The target is a bacterial nucleotidyltransferase domain-containing protein.

Target sequence: MVERLRARLPELLRVLPVRLAVLFGSYAKGTYTVASDVDLLVVYAGRPREDVFAVVKKVMALRGLEPHVYSEGEYLAVKPTIDRMIEGGVVLLRDTGNDPDQEGRPPAATAPAG

Starting minibinder sequence: MEIDEELSRDAKRQIKRDFRELERKAKKSGSRESIYGYVEELDQRLRELGASPRTRFRFIREFLYRVLNQ

Co-folded model of the target and the binder:
């Protein structure tokens, strides 16, 4: 699952300035079934957009994907709530806009071997 | 906005009433600090009515969109 999501993230970045992407829920905990939703947090820079759910769902092209898409401003306003909901998740992308050499450093999530 | 199909009509109506109440209070307060408190209250009410994680995230995002961006 992680590898499938990471393979699609470059295409998403072409249309949405993603700052954070986290796989959470049953897939991150290893408790999933074939019927389980794929819970993905996506935080994007810029103004809030009403079409972002459809954009993420289309570009990621994964059956059962449940994208949870927040602008950076929306995320920061309720960061403790969202962070609690994604706790134990796998960080797929973290871009603070300032460090291109930060790879494999998941401070808020566990990164299981893919 | 999609709401869980398995929720009763009464639960769906109560969610909408609770959302409108909390949205009104958050806009009236005008404080970003209080917005967090209203989001926590919204999420608690959604959980009590049996809303799925998907529905909870969507309502939270919609709430923030309406309150922060008017």
């Amino acid at each position: 699952m992680v590898e499938r999501l990471r393979a699609r993230l470059p295409e998403l970045l072409r249309v949405l300035p993603v700052r954070l992407a986290v796989l959470f829920g049953s897939y991150a905990k290893g408790t999933y079934t074939v019927a389980s939703d794929v819970d993905l947090l996506v935080v994007y820079a810029g103004r809030p957009r009403e079409d972002v759910f459809a954009v993420v769902k289309k570009v990621m092209a994964l059956r059962g994907l449940e994208p949870h898409v927040y602008s950076e401003g929306e995320y920061l306003a309720v960061k403790p709530t969202i962070d609690r909901m994604i706790e134990g998740g796998v960080v797929l992308l973290r871009d603070t806009g300032n460090d291109p050499d930060q790879e494999g450093r998941p401070p808020a999530a566990t990164a299981p071997a893919g | 906005m999609e709401i869980d199909e398995e929720l009763s009509r009464d639960a769906k109506r109560q969610i909408k009433r609770d959302f409108r109440e909390l949205e009104r209070k958050a806009k009236k307060s005008g404080s970003r600090e209080s917005i967090y408190g209203y989001v926590e209250e919204l999420d608690q009410r959604l959980r009590e009515l049996g809303a799925s994680p998907r529905t909870r995230f969507r309502f939270i995002r919609e709430f923030l969109y309406r309150v922060l961006n008017q």

Nothing here has been measured: every structure and every effect on binding comes from computational prediction.

The first mutant combines Y36H and F57V and is predicted to bind more weakly than the starting design. Y36, on the binder's second helix, originally rests against target V78 and P80. F57, on the third helix, lies among target F24, H68, Y70, I82 and M85, and its backbone forms a hydrogen bond with Y70. The mutant cannot be placed reliably on the target. Both substitutions reduce nonpolar surface, a plausible cause, but their effects cannot be separated. The starting design remains the current lead.

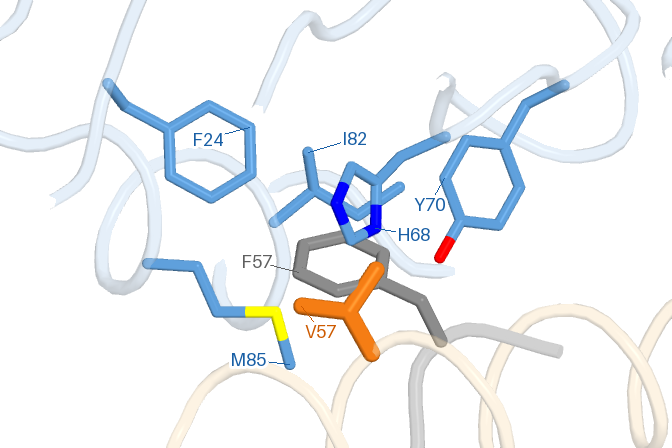
F57V beside target F24, H68, Y70, I82 and M85, with the old side chain in gray, the new one in orange and the target's residues in blue. These views use one predicted model apiece and draw its polar contacts as dashes; the text counts only contacts that most of the models share.

L64F brings a large predicted loss. L64, further along the third helix, meets Y70 on a target strand and E74 and V78 on a target helix. Phenylalanine preserves the hydrophobic character, yet the mutant has no well-defined binding mode. Shape may be the difficulty, since a broad, rigid ring cannot fill a space in the way a branched leucine does.

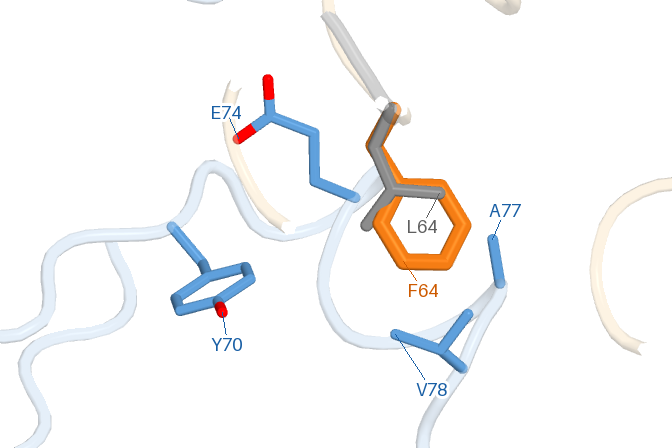
L64F laid onto the starting design's pose, near target Y70, E74, A77 and V78.

Together, R54F and L64N are predicted to impair binding. In the current lead, R54 of the third helix lies against target E66 and forms a salt bridge with it. Phenylalanine cannot supply that charge, while asparagine puts a polar amide where leucine met Y70 and V78. The complex becomes uncertain, and either change could be responsible.

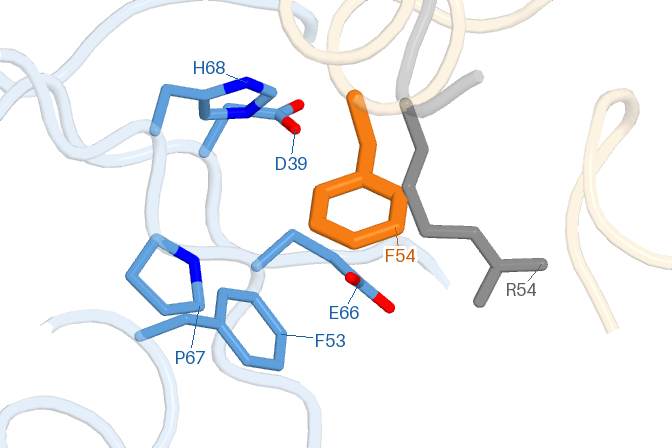
R54F with target D39, F53, E66, P67 and H68.

With E40M, predicted binding is much weaker. E40, on the second helix, touches target T81, accepts a hydrogen bond from it and forms a salt bridge with R84. Methionine has a similar reach but no carboxylate, and no dependable pose emerges. This part of the target helix appears to need a polar, preferably acidic, partner.

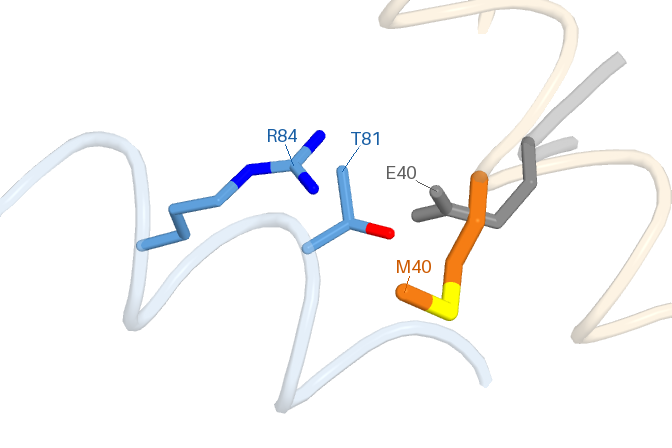
E40M next to target T81 and R84.

L64N on its own gives a predicted loss, again with the binder's position unresolved. Asparagine is close to leucine in size, but its amide is costly to remove from water and probably a poor match for the ring of target Y70 and the methyl groups of V78. Because this substitution is harmful alone, the earlier double mutant says little about R54F.

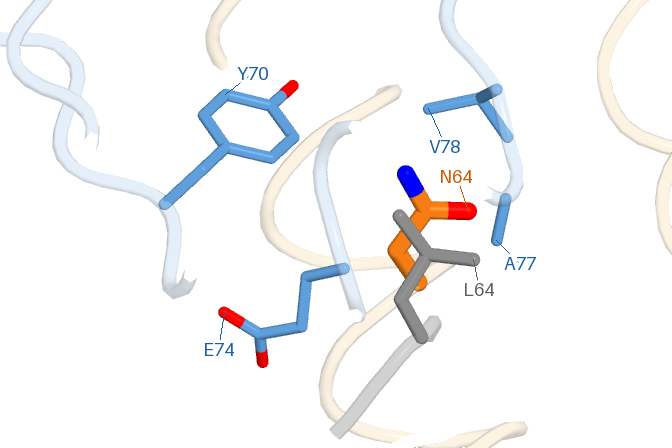
L64N with target Y70, E74, A77 and V78.

Pairing R54N with L64D is predicted to impair binding severely. N54 lacks the charge that paired with target E66, and D64 brings a negative charge to a largely nonpolar contact beside target E74. The model settles on no trustworthy arrangement. Lost attraction and new repulsion are both reasonable explanations, and the pair does not distinguish them.

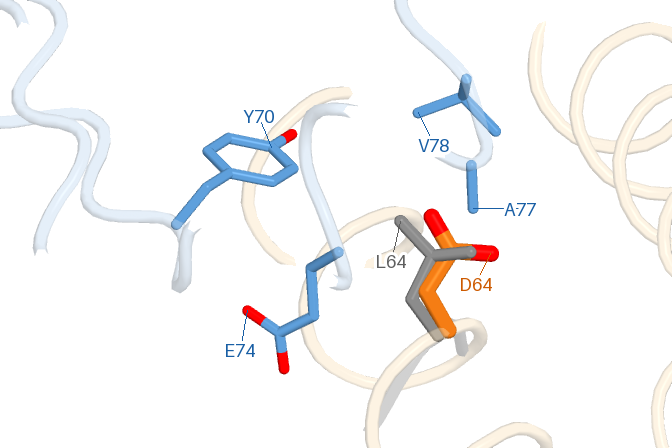
L64D overlaid on the starting pose, with target Y70, E74, A77 and V78.

The mutant carrying V39A and F57M shows a predicted loss. Binder V39, on the second helix, contacts target V78, and alanine shortens its reach. At position 57, a flexible chain replaces the ring that sat among target F24, H68, Y70, I82 and M85. The resulting pose is too uncertain to interpret, and this mutant alone cannot assign the loss to either substitution.

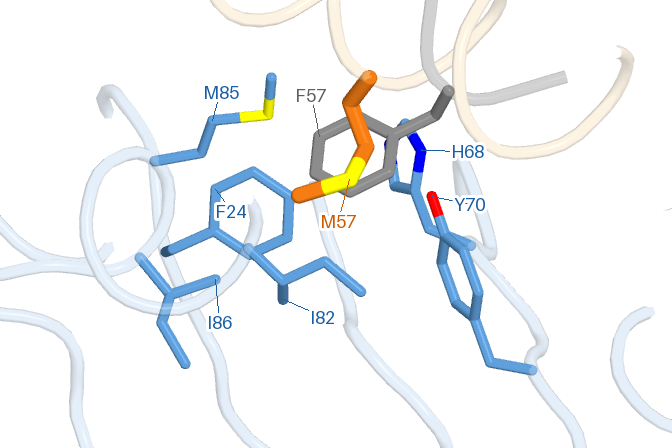
F57M amid target F24, H68, Y70, I82, M85 and I86.

For E40S with L64H, the predicted loss is large. Serine is uncharged and probably too short to reproduce the bonds from E40 to target T81 and R84. Histidine introduces a polar ring in place of the leucine beside target Y70 and V78. No clear docking results, in keeping with the sensitivity of both positions when changed singly.

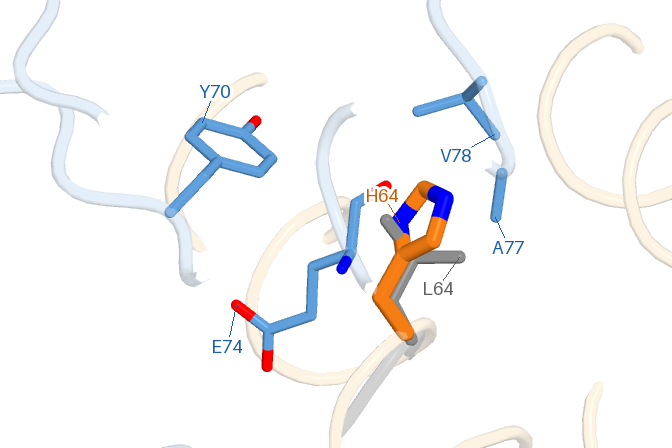
L64H superimposed on the starting pose, beside target Y70, E74, A77 and V78.

L64K makes predicted binding far weaker. A lysine might be expected to pair with target E74, one of the leucine's neighbors, but the model finds no convincing complex. The nonpolar fit against Y70 and V78 seems to matter more than a possible salt bridge. The starting design is still the current lead.

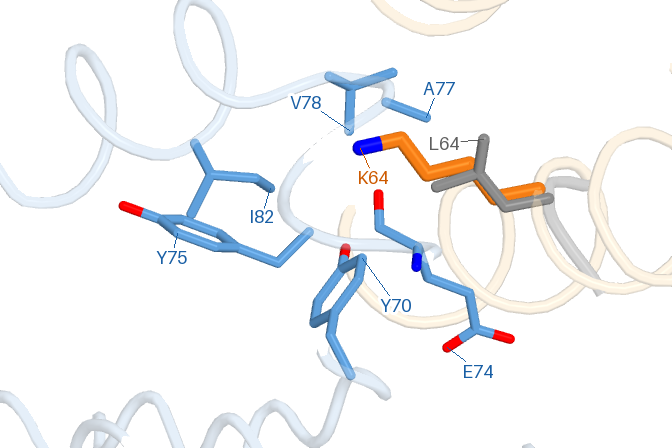
L64K placed in the starting pose, with target Y70, E74, Y75, A77, V78 and I82.

F57M alone produces a large predicted gain. Methionine keeps the same target neighbors as phenylalanine, F24, H68, Y70, I82 and M85, along with the backbone hydrogen bond to Y70. The differences lie elsewhere: binder V39 and D43 now touch target T81, and binder R61 forms a salt bridge with target E74. Some close contacts drop away, from binder E40 to T81, I60 to Y70 and Y65 to P48. A flexible side chain may fit this hydrophobic pocket more easily and let both helices settle. The result also implicates V39A in the earlier loss with F57M, suggesting that the valine's bulk is useful. This mutant becomes the current lead.

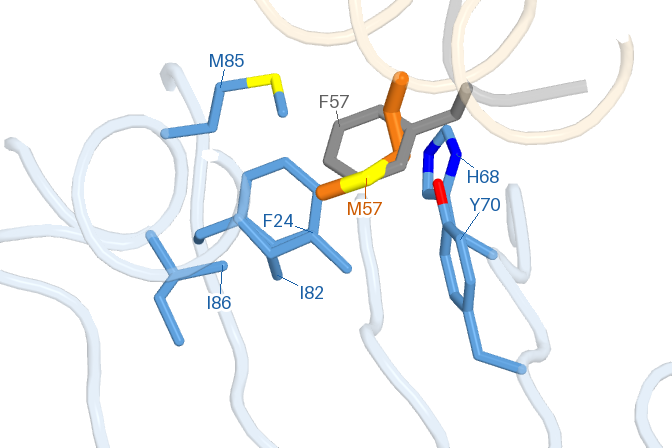
F57M surrounded by target F24, H68, Y70, I82, M85 and I86.

Made on this new lead, L64F is predicted to impair binding. This time the pose is interpretable, and the ring contacts target Y70, E74 and V78, as leucine does. However, binder Y36 shifts from target P80 to A77, binder V39 leaves T81, and binder R61 loses a hydrogen bond to the backbone of target V69. The larger side chain seems to be accommodated at the expense of the surrounding fit.

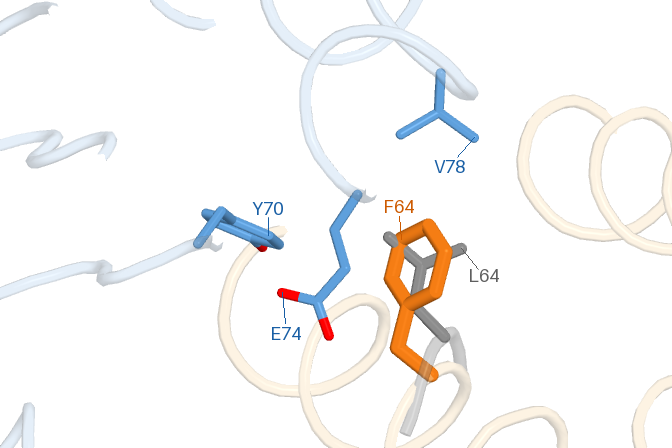
L64F against target Y70, E74 and V78.

Combining E40D with L64F also leaves predicted binding weaker than in the current lead. Aspartate retains the hydrogen bond to target T81 and the salt bridge to R84, while F64 touches Y70 and V78 but not E74. Binder D43 and R47 gain contacts with target M85 and R84, respectively. The changes at binder Y36, V39 and R61 seen with L64F alone all recur, so the phenylalanine is the likelier source of the loss.

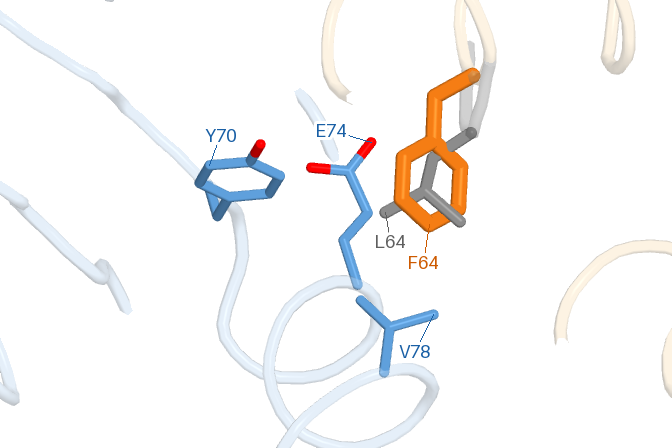
L64F, from the mutant that also carries E40D, with target Y70, E74 and V78.

P53A leaves predicted binding essentially unchanged. Proline and alanine at this third-helix position both only graze target F24 and M85. Binder L64 loses its contact with target E74, with no evident cost. Position 53 apparently contributes little through either side chain, and the current lead keeps its proline.

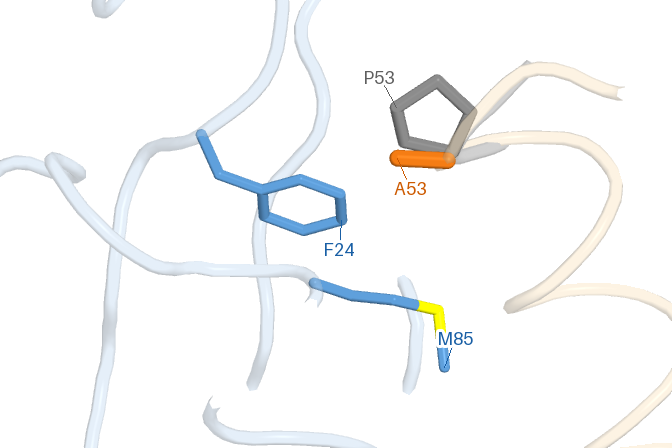
P53A near target F24 and M85.

E40D together with I60V is predicted to improve binding. D40 keeps the bonds to target T81 and R84, and V60, on the third helix, keeps isoleucine's contact with target M85. Binder D43 now reaches M85 and P53 meets F24, while Y36 trades P80 for A77 and L64 parts from E74. Each substitution removes one carbon without changing chemical character, which may allow a closer approach to the target helix. Neither is tested alone, so the gain belongs to the pair, and both enter the current lead.

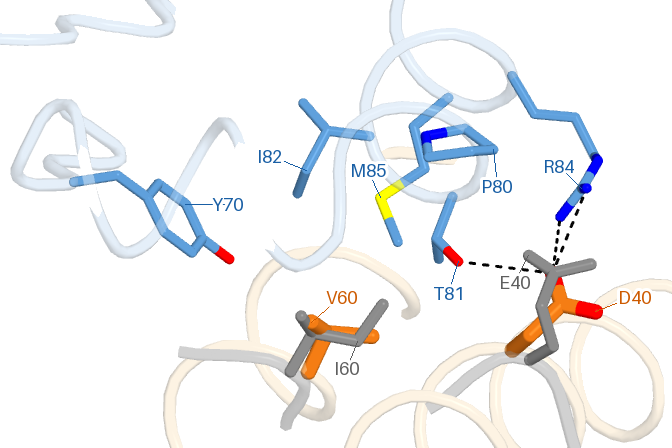
I60V and E40D with target Y70, P80, T81, I82, R84 and M85.

The reversion M57F causes a large predicted loss. With the ring restored in place of the methionine that lay among target F24, H68, Y70, I82 and M85, the binder no longer has a secure placement. Opposite substitutions in different backgrounds thus agree in favoring methionine, probably because it can bend to follow the pocket. M57 stays.

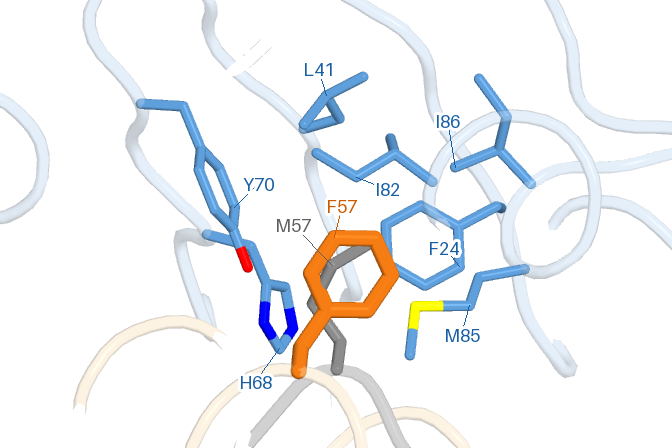
M57F among target F24, L41, H68, Y70, I82, M85 and I86.

N69Y yields a predicted gain. In the current lead, N69 near the end of the third helix makes no consistent contact with the target. Tyrosine reaches P48 in a target loop, lies against E74 and forms a hydrogen bond with it. Binder V60 also gains a contact with target Y70. A ring bearing a hydroxyl appears well suited to this edge, where a nonpolar proline lies close to a carboxylate. Y69 is carried forward.

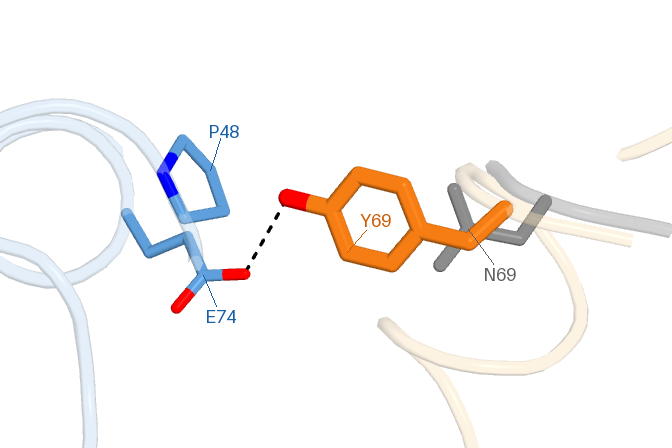
N69Y with target P48 and E74.

With R47L, predicted binding stays about the same. R47, on the second helix, lies against target R84, bringing like charges together. Leucine removes that charge but makes only a glancing contact with R84, and binder V60 loses its contact with target Y70. Any relief of repulsion may be offset by the lost packing, or the repulsion may be weak to begin with. The current lead retains R47.

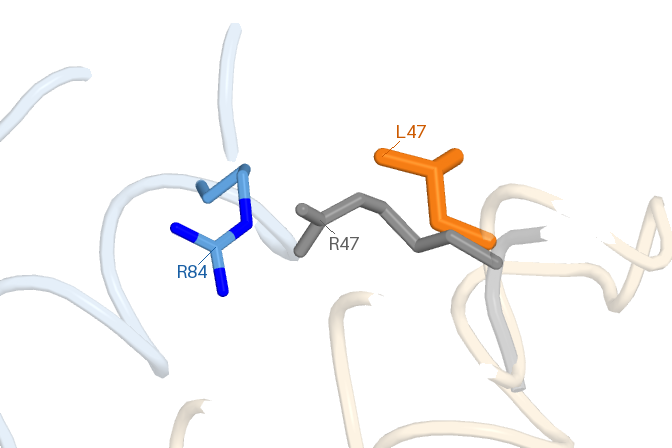
R47L beside target R84.

The best design overall carries E40D, F57M, I60V and N69Y. It has a confidently modelled interface and is predicted to bind much more strongly than the starting design.

Final sequence: MEIDEELSRDAKRQIKRDFRELERKAKKSGSRESIYGYVDELDQRLRELGASPRTRMRFVREFLYRVLYQ

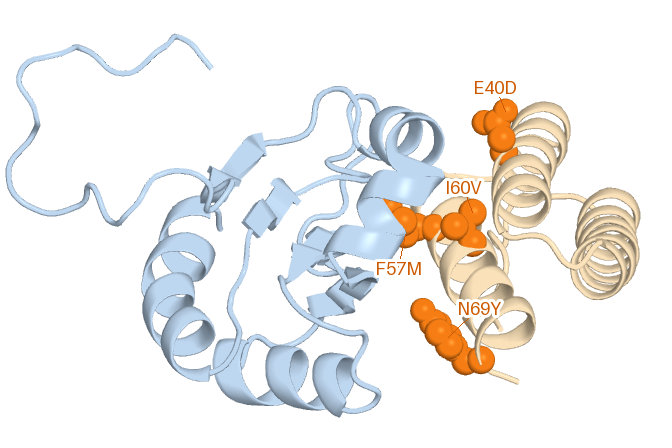
The whole final complex, with the target in pale blue, the binder in pale orange and the side chains that differ from the start as orange spheres.

Against this target, the predictions favor a closely fitted hydrophobic center with polar partners around it. Binder position 57 does best with a flexible methionine in the pocket formed by target F24, H68, Y70, I82 and M85. Position 64 favors leucine against target Y70 over every aromatic, polar or charged replacement tried. Position 39 appears to need valine's bulk beside target V78 and T81. Position 40 favors a carboxylate for target T81 and R84, with aspartate preferred when accompanied by valine at position 60. At the edge, tyrosine at position 69 offers both a ring for target P48 and a hydroxyl for E74.

The final model also pairs binder R54 with target D37, D39 and E66, R58 with E66, R61 with E74, and D43 with R84, although no mutant isolates their contributions. Positions 47 and 53 tolerate the substitutions tried. The changes that the predictions argue against are a rigid phenylalanine at 57 or 64, polarity or charge at 64, trimming 39 to alanine, and removing the acid at 40.